# Fitting a nanobody to the KH domain of ribosomal protein uS3

How does a protein grip a surface where oily side chains from helices and strands lie among charged groups and exposed backbone? Covering nonpolar atoms is generally favorable, but polar atoms pay for losing their water, and every side chain needs room. Here the surface belongs to the KH type-2 domain of small ribosomal subunit protein uS3 from Rickettsia typhi, and the binder is a nanobody.

Target sequence: IRDLINKWFNQAQISRVLIERPSNKSIIININAKKPNIIIGKNGSEIDKLKKAIENMTFLKEVYINIHEVR

Starting nanobody: EVQLVESGGGLVQPGGSLTLSCAASGFTSSFYISAWYRQAPGKKRELVAGIIDPDNTNYMDSVKGRFTISRDNAKNSVYLQMNSLRAEDTAVYYCARFGYDGEEPRWKLHWGQGTLVTVSS

In silico complex, binder last:
């Protein structure tokens, strides 16, 4: 499983994106951000959009997204 | 303003190859999901290939081994290399991108205009 570091989502200040593939039909996306609430959204609305987009735009069956706050 | 522009479609003989390109502009995020869809006449649009990052690509069963999705972050572009083309691959091909579309931290799905691929003798 390979680490991805995305420089920035400007508003959320994402410092790291780590992608893991537990199987060929599943994916875990770990995001480190200073402002995780921007990624999560109100009542999880934005993170649900990301999860559904991955499910709809890939043939992956199990999509897990974890957000980690960093200082 | 965000834009996705497909190119590279055309007429090709069975067994031939084409490279489709999807150039993006106006996006501010380096993390985004891209996919190629296709729609044949009289059929529903179907997912062909998806890419989350260069190591995480995904394909429909009928194109595995023949099509390769890739991206070039320096050119802000996503590609579909299509080899060993068959008549059944004839369709309008659309690129799609899910990501942030500017200054606002909102996830949005964006579509290109489509590029026609015809595989015929």
């Amino acid at each position: 499983i390979r680490d991805l570091i995305n420089k920035w989502f400007n508003q959320a200040q994402i410092s790291r994106v780590l992608i893991e593939r537990p199987s060929n039909k599943s994916i875990i996306i770990n995001i480190n951000a200073k402002k995780p609430n921007i990624i999560i959204g109100k009542n999880g609305s934005e993170i649900d959009k990301l999860k559904k987009a991955i499910e709809n735009m890939t043939f992956l069956k199990e999509v897990y997204i974890n957000i980690h706050e960093v200082r | 303003e965000v834009q996705l522009v497909e190119s590279g479609g055309g007429l090709v003989q069975p067994g031939g190859s084409l490279t489709l390109s999807c150039a993006a502009s106006g996006f501010t995020s380096s993390f985004y999901i891209s996919a190629w869809y296709r729609q044949a006449p009289g059929k529903k649009r179907e997912l062909v290939a998806g890419i989350i990052d260069p190591d995480n690509t995904n394909y429909m069963d009928s194109v595995k081994g023949r099509f390769t999705i890739s991206r070039d972050n320096a050119k802000n572009s996503v590609y579909l290399q299509m080899n060993s083309l068959r008549a059944e691959d004839t369709a309008v091909y659309y690129c799609a991108r899910f990501g942030y579309d500017g200054e606002e931290p909102r996830w949005k799905l964006h579509w290109g205009q489509g590029t026609l691929v015809t595989v015929s003798s």

Residues are numbered sequentially along each chain, not by an antibody scheme. All structures and outcomes here are computed, so they are plausible predictions that no measurement has checked.

At the start, the nanobody uses all three binding loops, CDR1 to CDR3. Its F31 lies against target V17, I29 and L50, while its I33, A35, F98 and L109 gather around target M57. Framework residues L47 and M60 meet target F59.

## 1. F31->Y/I52->V

What happens when F31->Y/I52->V adds a hydroxyl in CDR1 and shortens a side chain in CDR2?

Predicted binding is weaker. Originally, F31 touches nonpolar target residues and I52 rests on target T58, but the candidate cannot be placed reliably. Burying a hydroxyl may be costly, although either mutation could be responsible.

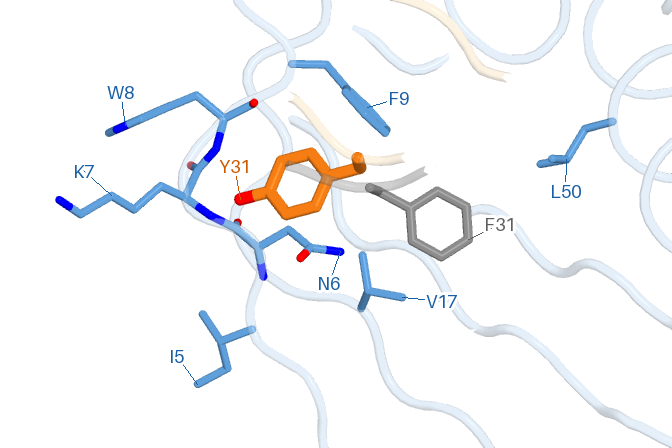
F31->Y is overlaid on the earlier pose near target F9, V17 and L50, with the old side chain gray, the new one orange and target residues blue. Throughout, dashed lines are the polar contacts of just the one model drawn; the text goes by what most predictions agree on, which may be fewer bonds.

## 2. S30->K/D53->W

How does S30->K/D53->W fare, adding a positive charge and replacing an acid with a large ring?

The prediction is about the same. Binder position 30 trades a faint contact with target F9 for one with W8. Position 53 moves from target I19 to I1 and I5, and binder I33 picks up target A53, all without evident profit.

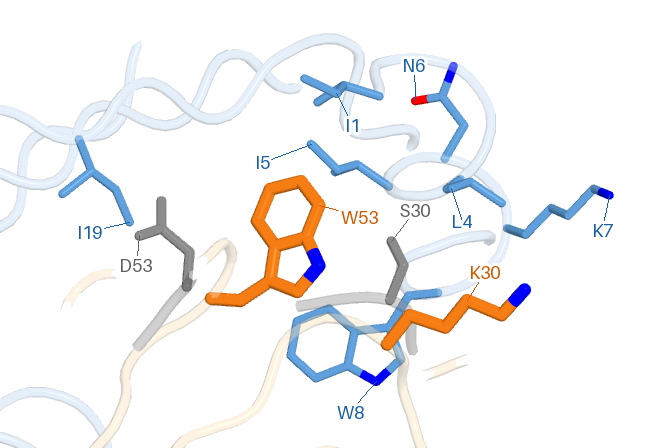
S30->K/D53->W is shown with target I1, I5, W8 and I19.

## 3. I33->Y

What does I33->Y do by placing an aromatic ring in CDR1?

The candidate comes out far behind in the prediction. Isoleucine sits against target I54 and M57, whereas tyrosine yields no dependable pose. The space beside this helix is probably too tight for the ring.

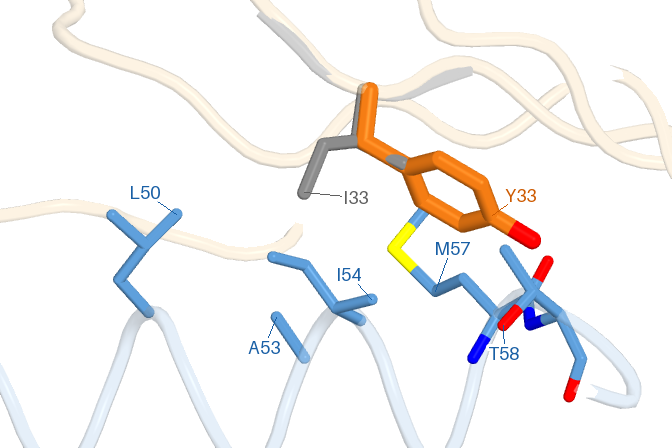
I33->Y is overlaid on the earlier pose beside target A53, I54 and M57.

## 4. Y100->W

Does enlarging a CDR3 ring through Y100->W matter?

Predicted binding hardly changes. Tryptophan keeps tyrosine's contact with target F9 and also reaches I38. Touching more of the target does not automatically bring an advantage.

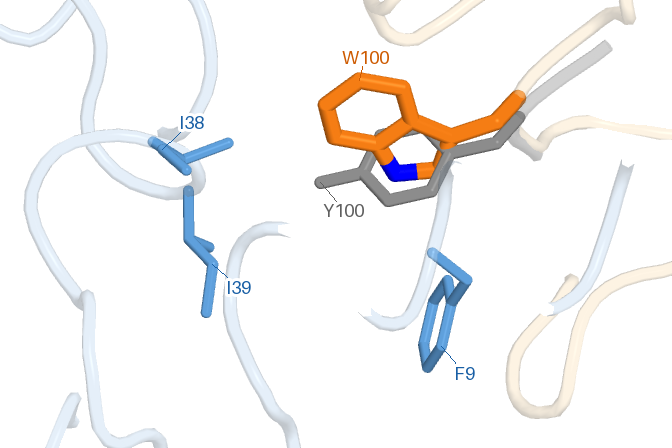
Y100->W appears with target F9, I38 and I39.

## 5. D53->E

What follows when D53->E lengthens an acidic side chain?

The candidate comes out level in the prediction. Glutamate lies against target I19 as aspartate does, so the extra carbon seems easily accommodated. Binder S29 and Y100 gain contact with target W8, to no clear effect.

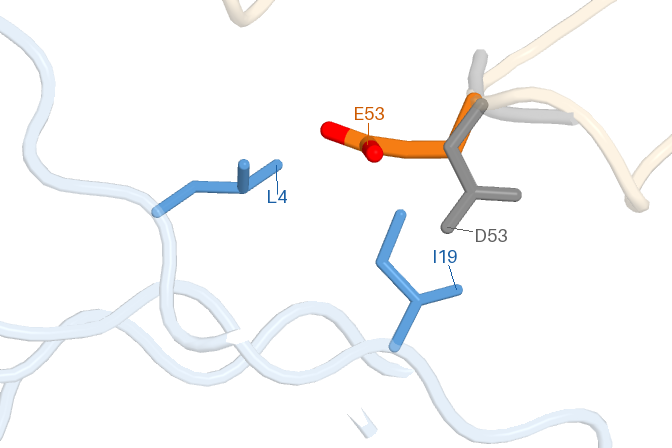
D53->E is drawn beside target L4 and I19.

## 6. D53->L

What if D53->L replaces that charge with a hydrocarbon?

Predicted binding is again much the same. Leucine might seem a natural partner for target I19, yet it only grazes the residue that aspartate rests against. Elsewhere, binder I33 gains target A53.

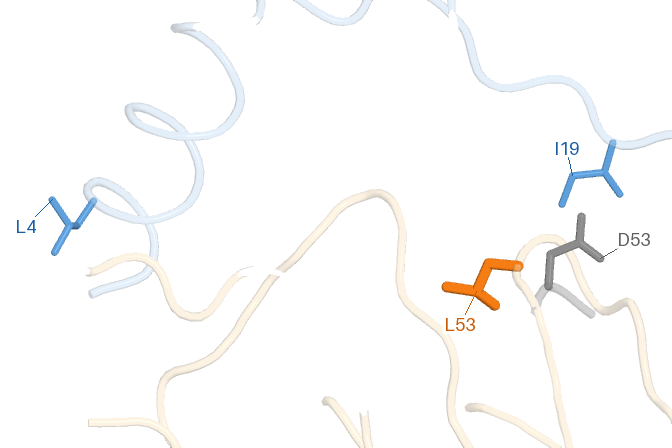
D53->L is shown near target L4 and I19.

## 7. D53->F

How does a phenyl ring at the same position, D53->F, compare?

It makes no real difference to the prediction. Contact shifts from target I19 to V17, and binder I33 again reaches target A53. Acidic, aliphatic and aromatic residues all fare alike here, suggesting that little depends on this side chain.

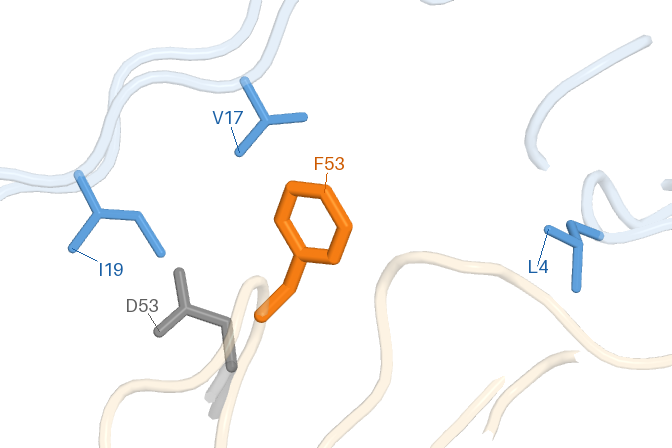
D53->F appears with target L4, V17 and I19.

## 8. E103->S/L109->I

What comes of E103->S/L109->I, which removes a charge and moves a branch point in CDR3?

This candidate falls behind in the prediction. Beforehand, E103 has no lasting partner and L109 touches target M57; afterwards, the pose is uncertain. A poorer fit against that methionine is plausible, but the pair leaves the cause open.

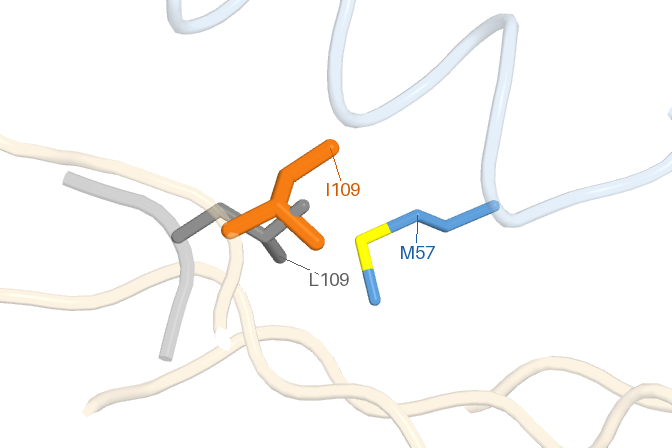
L109->I is drawn with target M57.

## 9. F31->L/N58->M

How does the nanobody respond to the nonaromatic, oily side chains of F31->L/N58->M?

Predicted binding is far weaker, and no trustworthy pose emerges. The mutations remove both the ring lying against target V17, I29 and L50 and the asparagine that hydrogen-bonds to the backbone of target F59. Either loss could matter. The starting nanobody remains the best design so far.

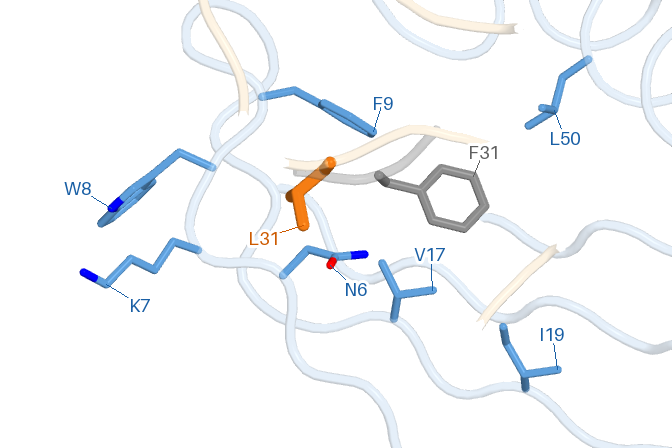
F31->L is overlaid on the earlier pose near target F9, V17 and L50.

## 10. S30->Q/N58->S

What results when S30->Q/N58->S lengthens one polar side chain and shortens another?

Predicted binding is stronger, and both mutations are carried forward. Binder position 30 now brushes target I14 instead of F9. Binder S58 keeps the contact and backbone hydrogen bond with target F59 but gives up target T58. A compact polar residue may suit this loop, though the contacts do not reveal which mutation helps.

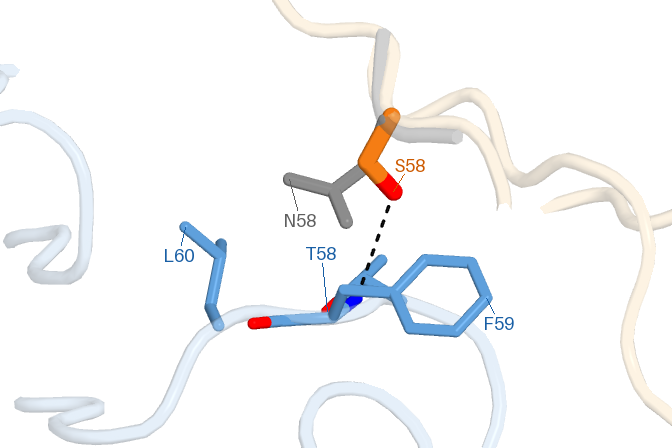
N58->S is shown beside target T58, F59 and L60.

## 11. E104->M

Does exchanging a CDR3 acid for methionine, E104->M, alter anything?

The candidate ties with the best design so far in the prediction and is set aside. Neither side chain holds a steady contact with the target, which probably explains the indifference.

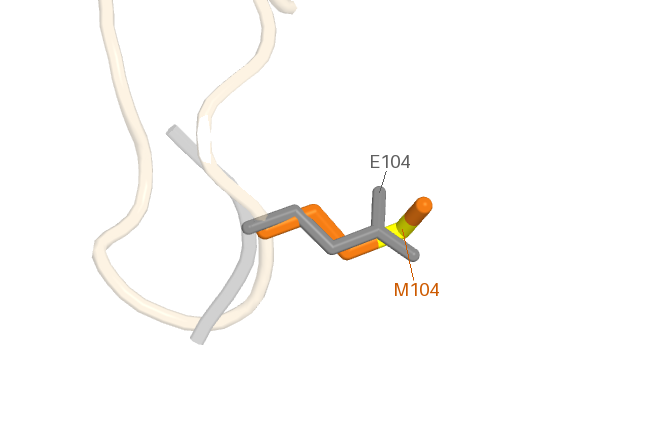
E104->M is shown with no target residue near enough to draw.

## 12. G102->R

What happens when G102->R gives a CDR3 glycine a long, charged side chain?

Predicted binding weakens. Glycine has no regular partner, and arginine only skims target K7, W8 and Q11. Meanwhile, binder F31 leaves target V17 and I29 for W8, and binder D53 loses target I19. The mutation seems to draw the nanobody away from the target's strands for little return.

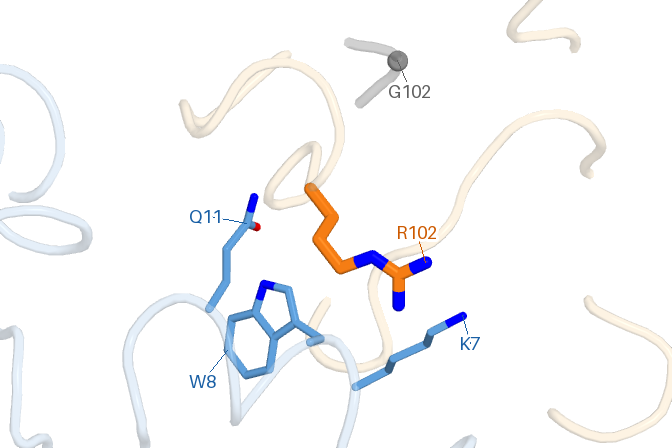
G102->R appears near target K7, W8 and Q11, with the old binder overlaid on the new pose.

## 13. F31->W/Y59->F

How do the aromatic exchanges F31->W/Y59->F turn out?

The prediction is essentially unchanged, and neither is kept. Binder W31 meets target V17, I29 and L50 just as phenylalanine does, suggesting room for a larger nonpolar ring. Binder position 59 still only brushes target F59. Binder R106 also comes near target K49, a potentially unfavorable pairing of positive charges.

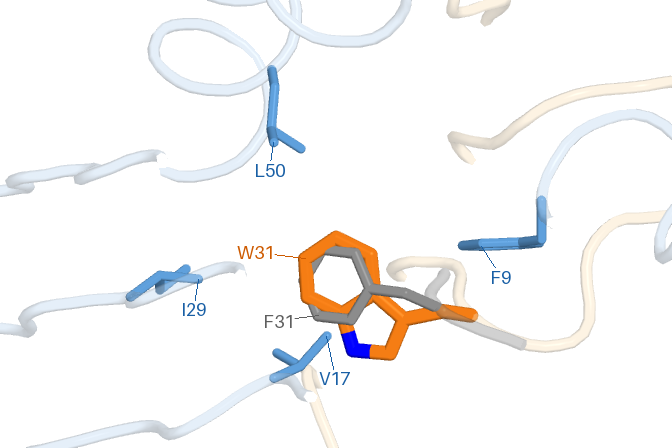
F31->W is drawn among target F9, V17, I29 and L50.

## 14. I33->R

What does a flexible, charged side chain do in I33->R?

Predicted binding is much weaker. Isoleucine's fit against target I54 and M57 gives way to an unresolved pose. Arginine and tyrosine are both larger and more polar than isoleucine, so this spot likely calls for a compact hydrocarbon.

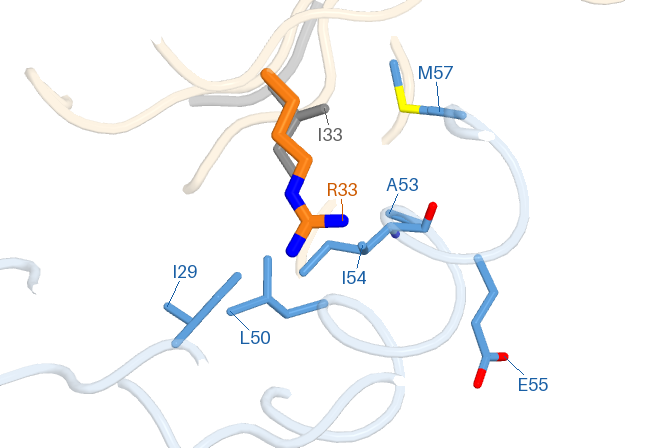
I33->R is overlaid on the earlier pose near target L50, I54 and M57.

## 15. G102->W

What is the effect of G102->W, from the smallest residue to the largest?

The candidate comes out ahead in the prediction and becomes the best design so far. Like glycine, tryptophan has no consistent target contact at this stage, but binder W107 gains a hydrogen bond to the backbone of target I39. The benefit may be indirect, through loop shape. Bulk alone cannot explain it, given the result with arginine.

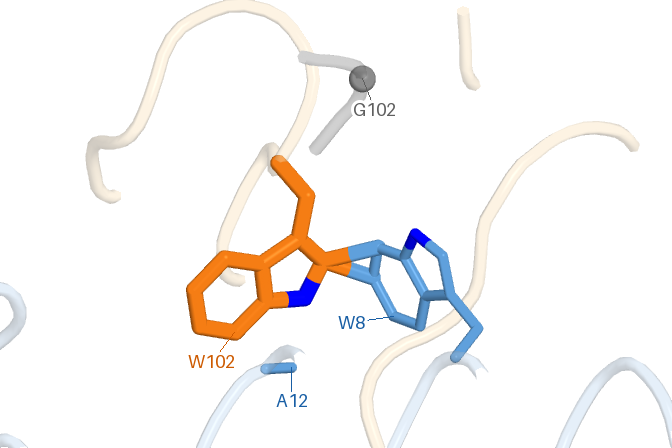
G102->W appears near target W8 and A12, with the old binder overlaid on the new pose.

## 16. R106->S

How does R106->S fare, trading a long cation for a small hydroxyl group?

It comes out behind in the prediction, so arginine stays. Serine hydrogen-bonds to target E46 and K49, whereas arginine merely grazes E46. However, binder Y100 and W107 both lose target I39, including the backbone hydrogen bond from W107. The new bonds, which compete with water, probably cannot repay that loss.

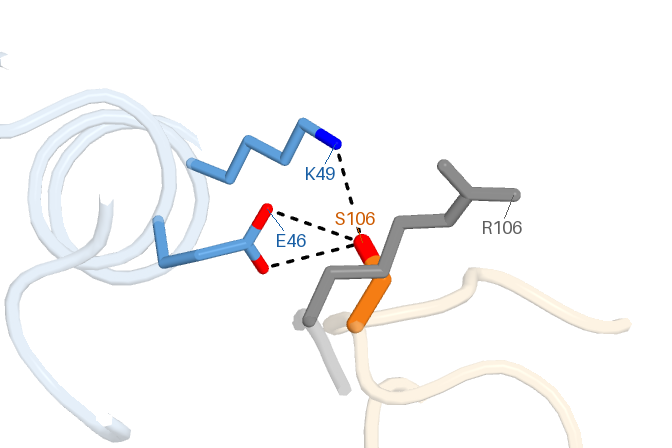
R106->S is shown with target E46 and K49.

## 17. Y100->F

What follows from removing a hydroxyl with Y100->F?

Predicted binding strengthens, and the mutation is kept. In the best design so far, Y100 lies against target I38 and I39 and hydrogen-bonds to the I38 backbone. Phenylalanine gives up the bond but retains both neighbors, while binder W102 gains target I39 and binder P105 gains target I38. The loop may settle more closely around these isoleucines without a hydroxyl to satisfy.

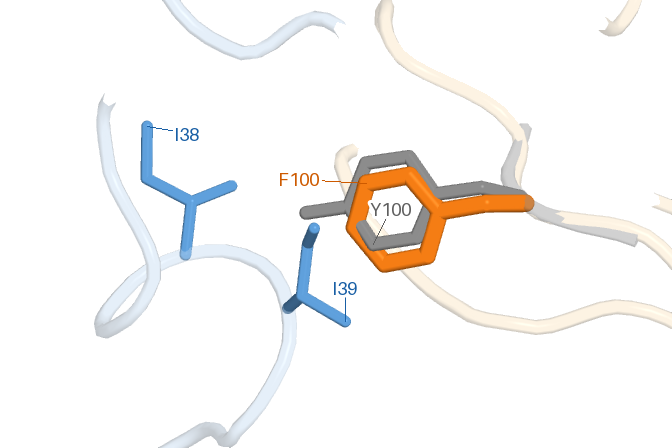
Y100->F is drawn against target I38 and I39.

## 18. R106->P/L109->Y

What happens when R106->P/L109->Y constrains the CDR3 backbone and adds a ring?

The candidate lands far behind in the prediction and is dropped. Proline loses arginine's light touch on target E46, while tyrosine keeps target M57 and adds A53. Elsewhere, binder F100 loses target I38, and binder W102 loses target Q13 and I14. This suggests a distorted loop, which either mutation might cause.

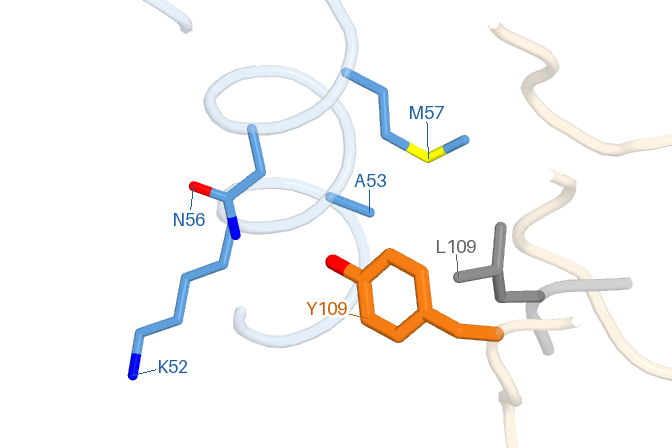
L109->Y appears beside target K52, A53, N56 and M57.

## 19. I33->V/F98->I

What does I33->V/F98->I do by shrinking two nonpolar side chains?

Predicted binding is stronger, and both mutations are adopted. Binder V33 keeps target I54 but releases M57. Binder I98 retains target L50, A53 and M57 while giving up K49. Smaller side chains may let this helix seat more comfortably, although neither mutation is tested alone.

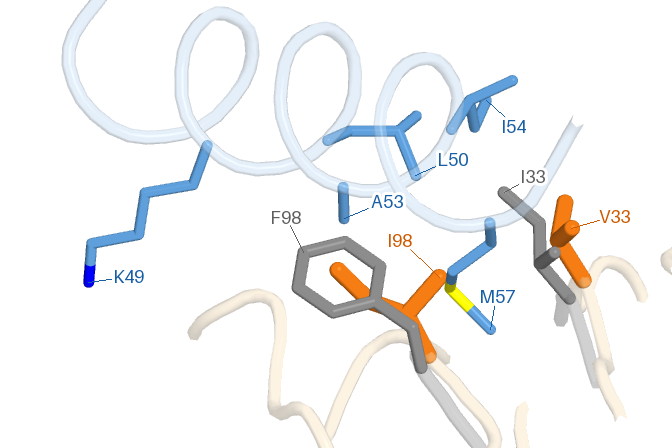
I33->V/F98->I is shown with target K49, L50, A53, I54 and M57.

## The resulting design

The best design overall is candidate 19, which carries S30->Q/I33->V/N58->S/F98->I/Y100->F/G102->W. It comes out far ahead of the start in the prediction, and its interface is modelled with confidence.

Final nanobody: EVQLVESGGGLVQPGGSLTLSCAASGFTSQFYVSAWYRQAPGKKRELVAGIIDPDNTSYMDSVKGRFTISRDNAKNSVYLQMNSLRAEDTAVYYCARIGFDWEEPRWKLHWGQGTLVTVSS

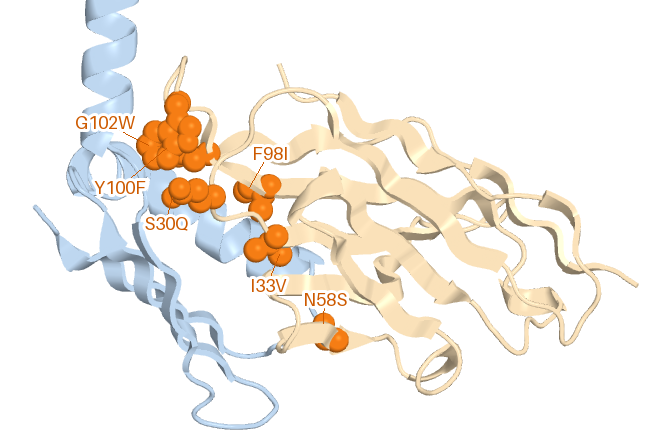
The final complex shows the target in pale blue and the binder in pale orange, with side chains that differ from the start as orange spheres.

## What this target wants from a binder

The predictions favor compact nonpolar side chains against the target helix bearing L50, A53, I54 and M57, supplied here by binder V33, A35, I98 and L109. Beside them, binder position 31 appears to suit phenylalanine or tryptophan, facing target V17, I29 and L50.

In CDR3, the predictions favor aromatic residues around target I38 and I39. Binder F100 covers both, and W107 joins nonpolar contact with a hydrogen bond to the target's I39 backbone. Binder W102, initially without a partner, ends up against target F9, A12, Q13, I14 and I39.

Polar residues complete the modelled interface: binder Y37 and S58 bond to the backbones of target N56 and F59, respectively, and binder N56 bonds to target R21. Binder positions 53 and 104 tolerate the replacements tried but gain nothing from them.

The predictions argue against large polar residues at binder position 33, arginine at 102 and serine at 106. Tyrosine or leucine at 31, proline at 106 and replacements for L109 also deserve caution, though they appear only in paired mutations. Overall, they favor a well-fitted nonpolar surface over extra hydrogen bonds gained at its expense.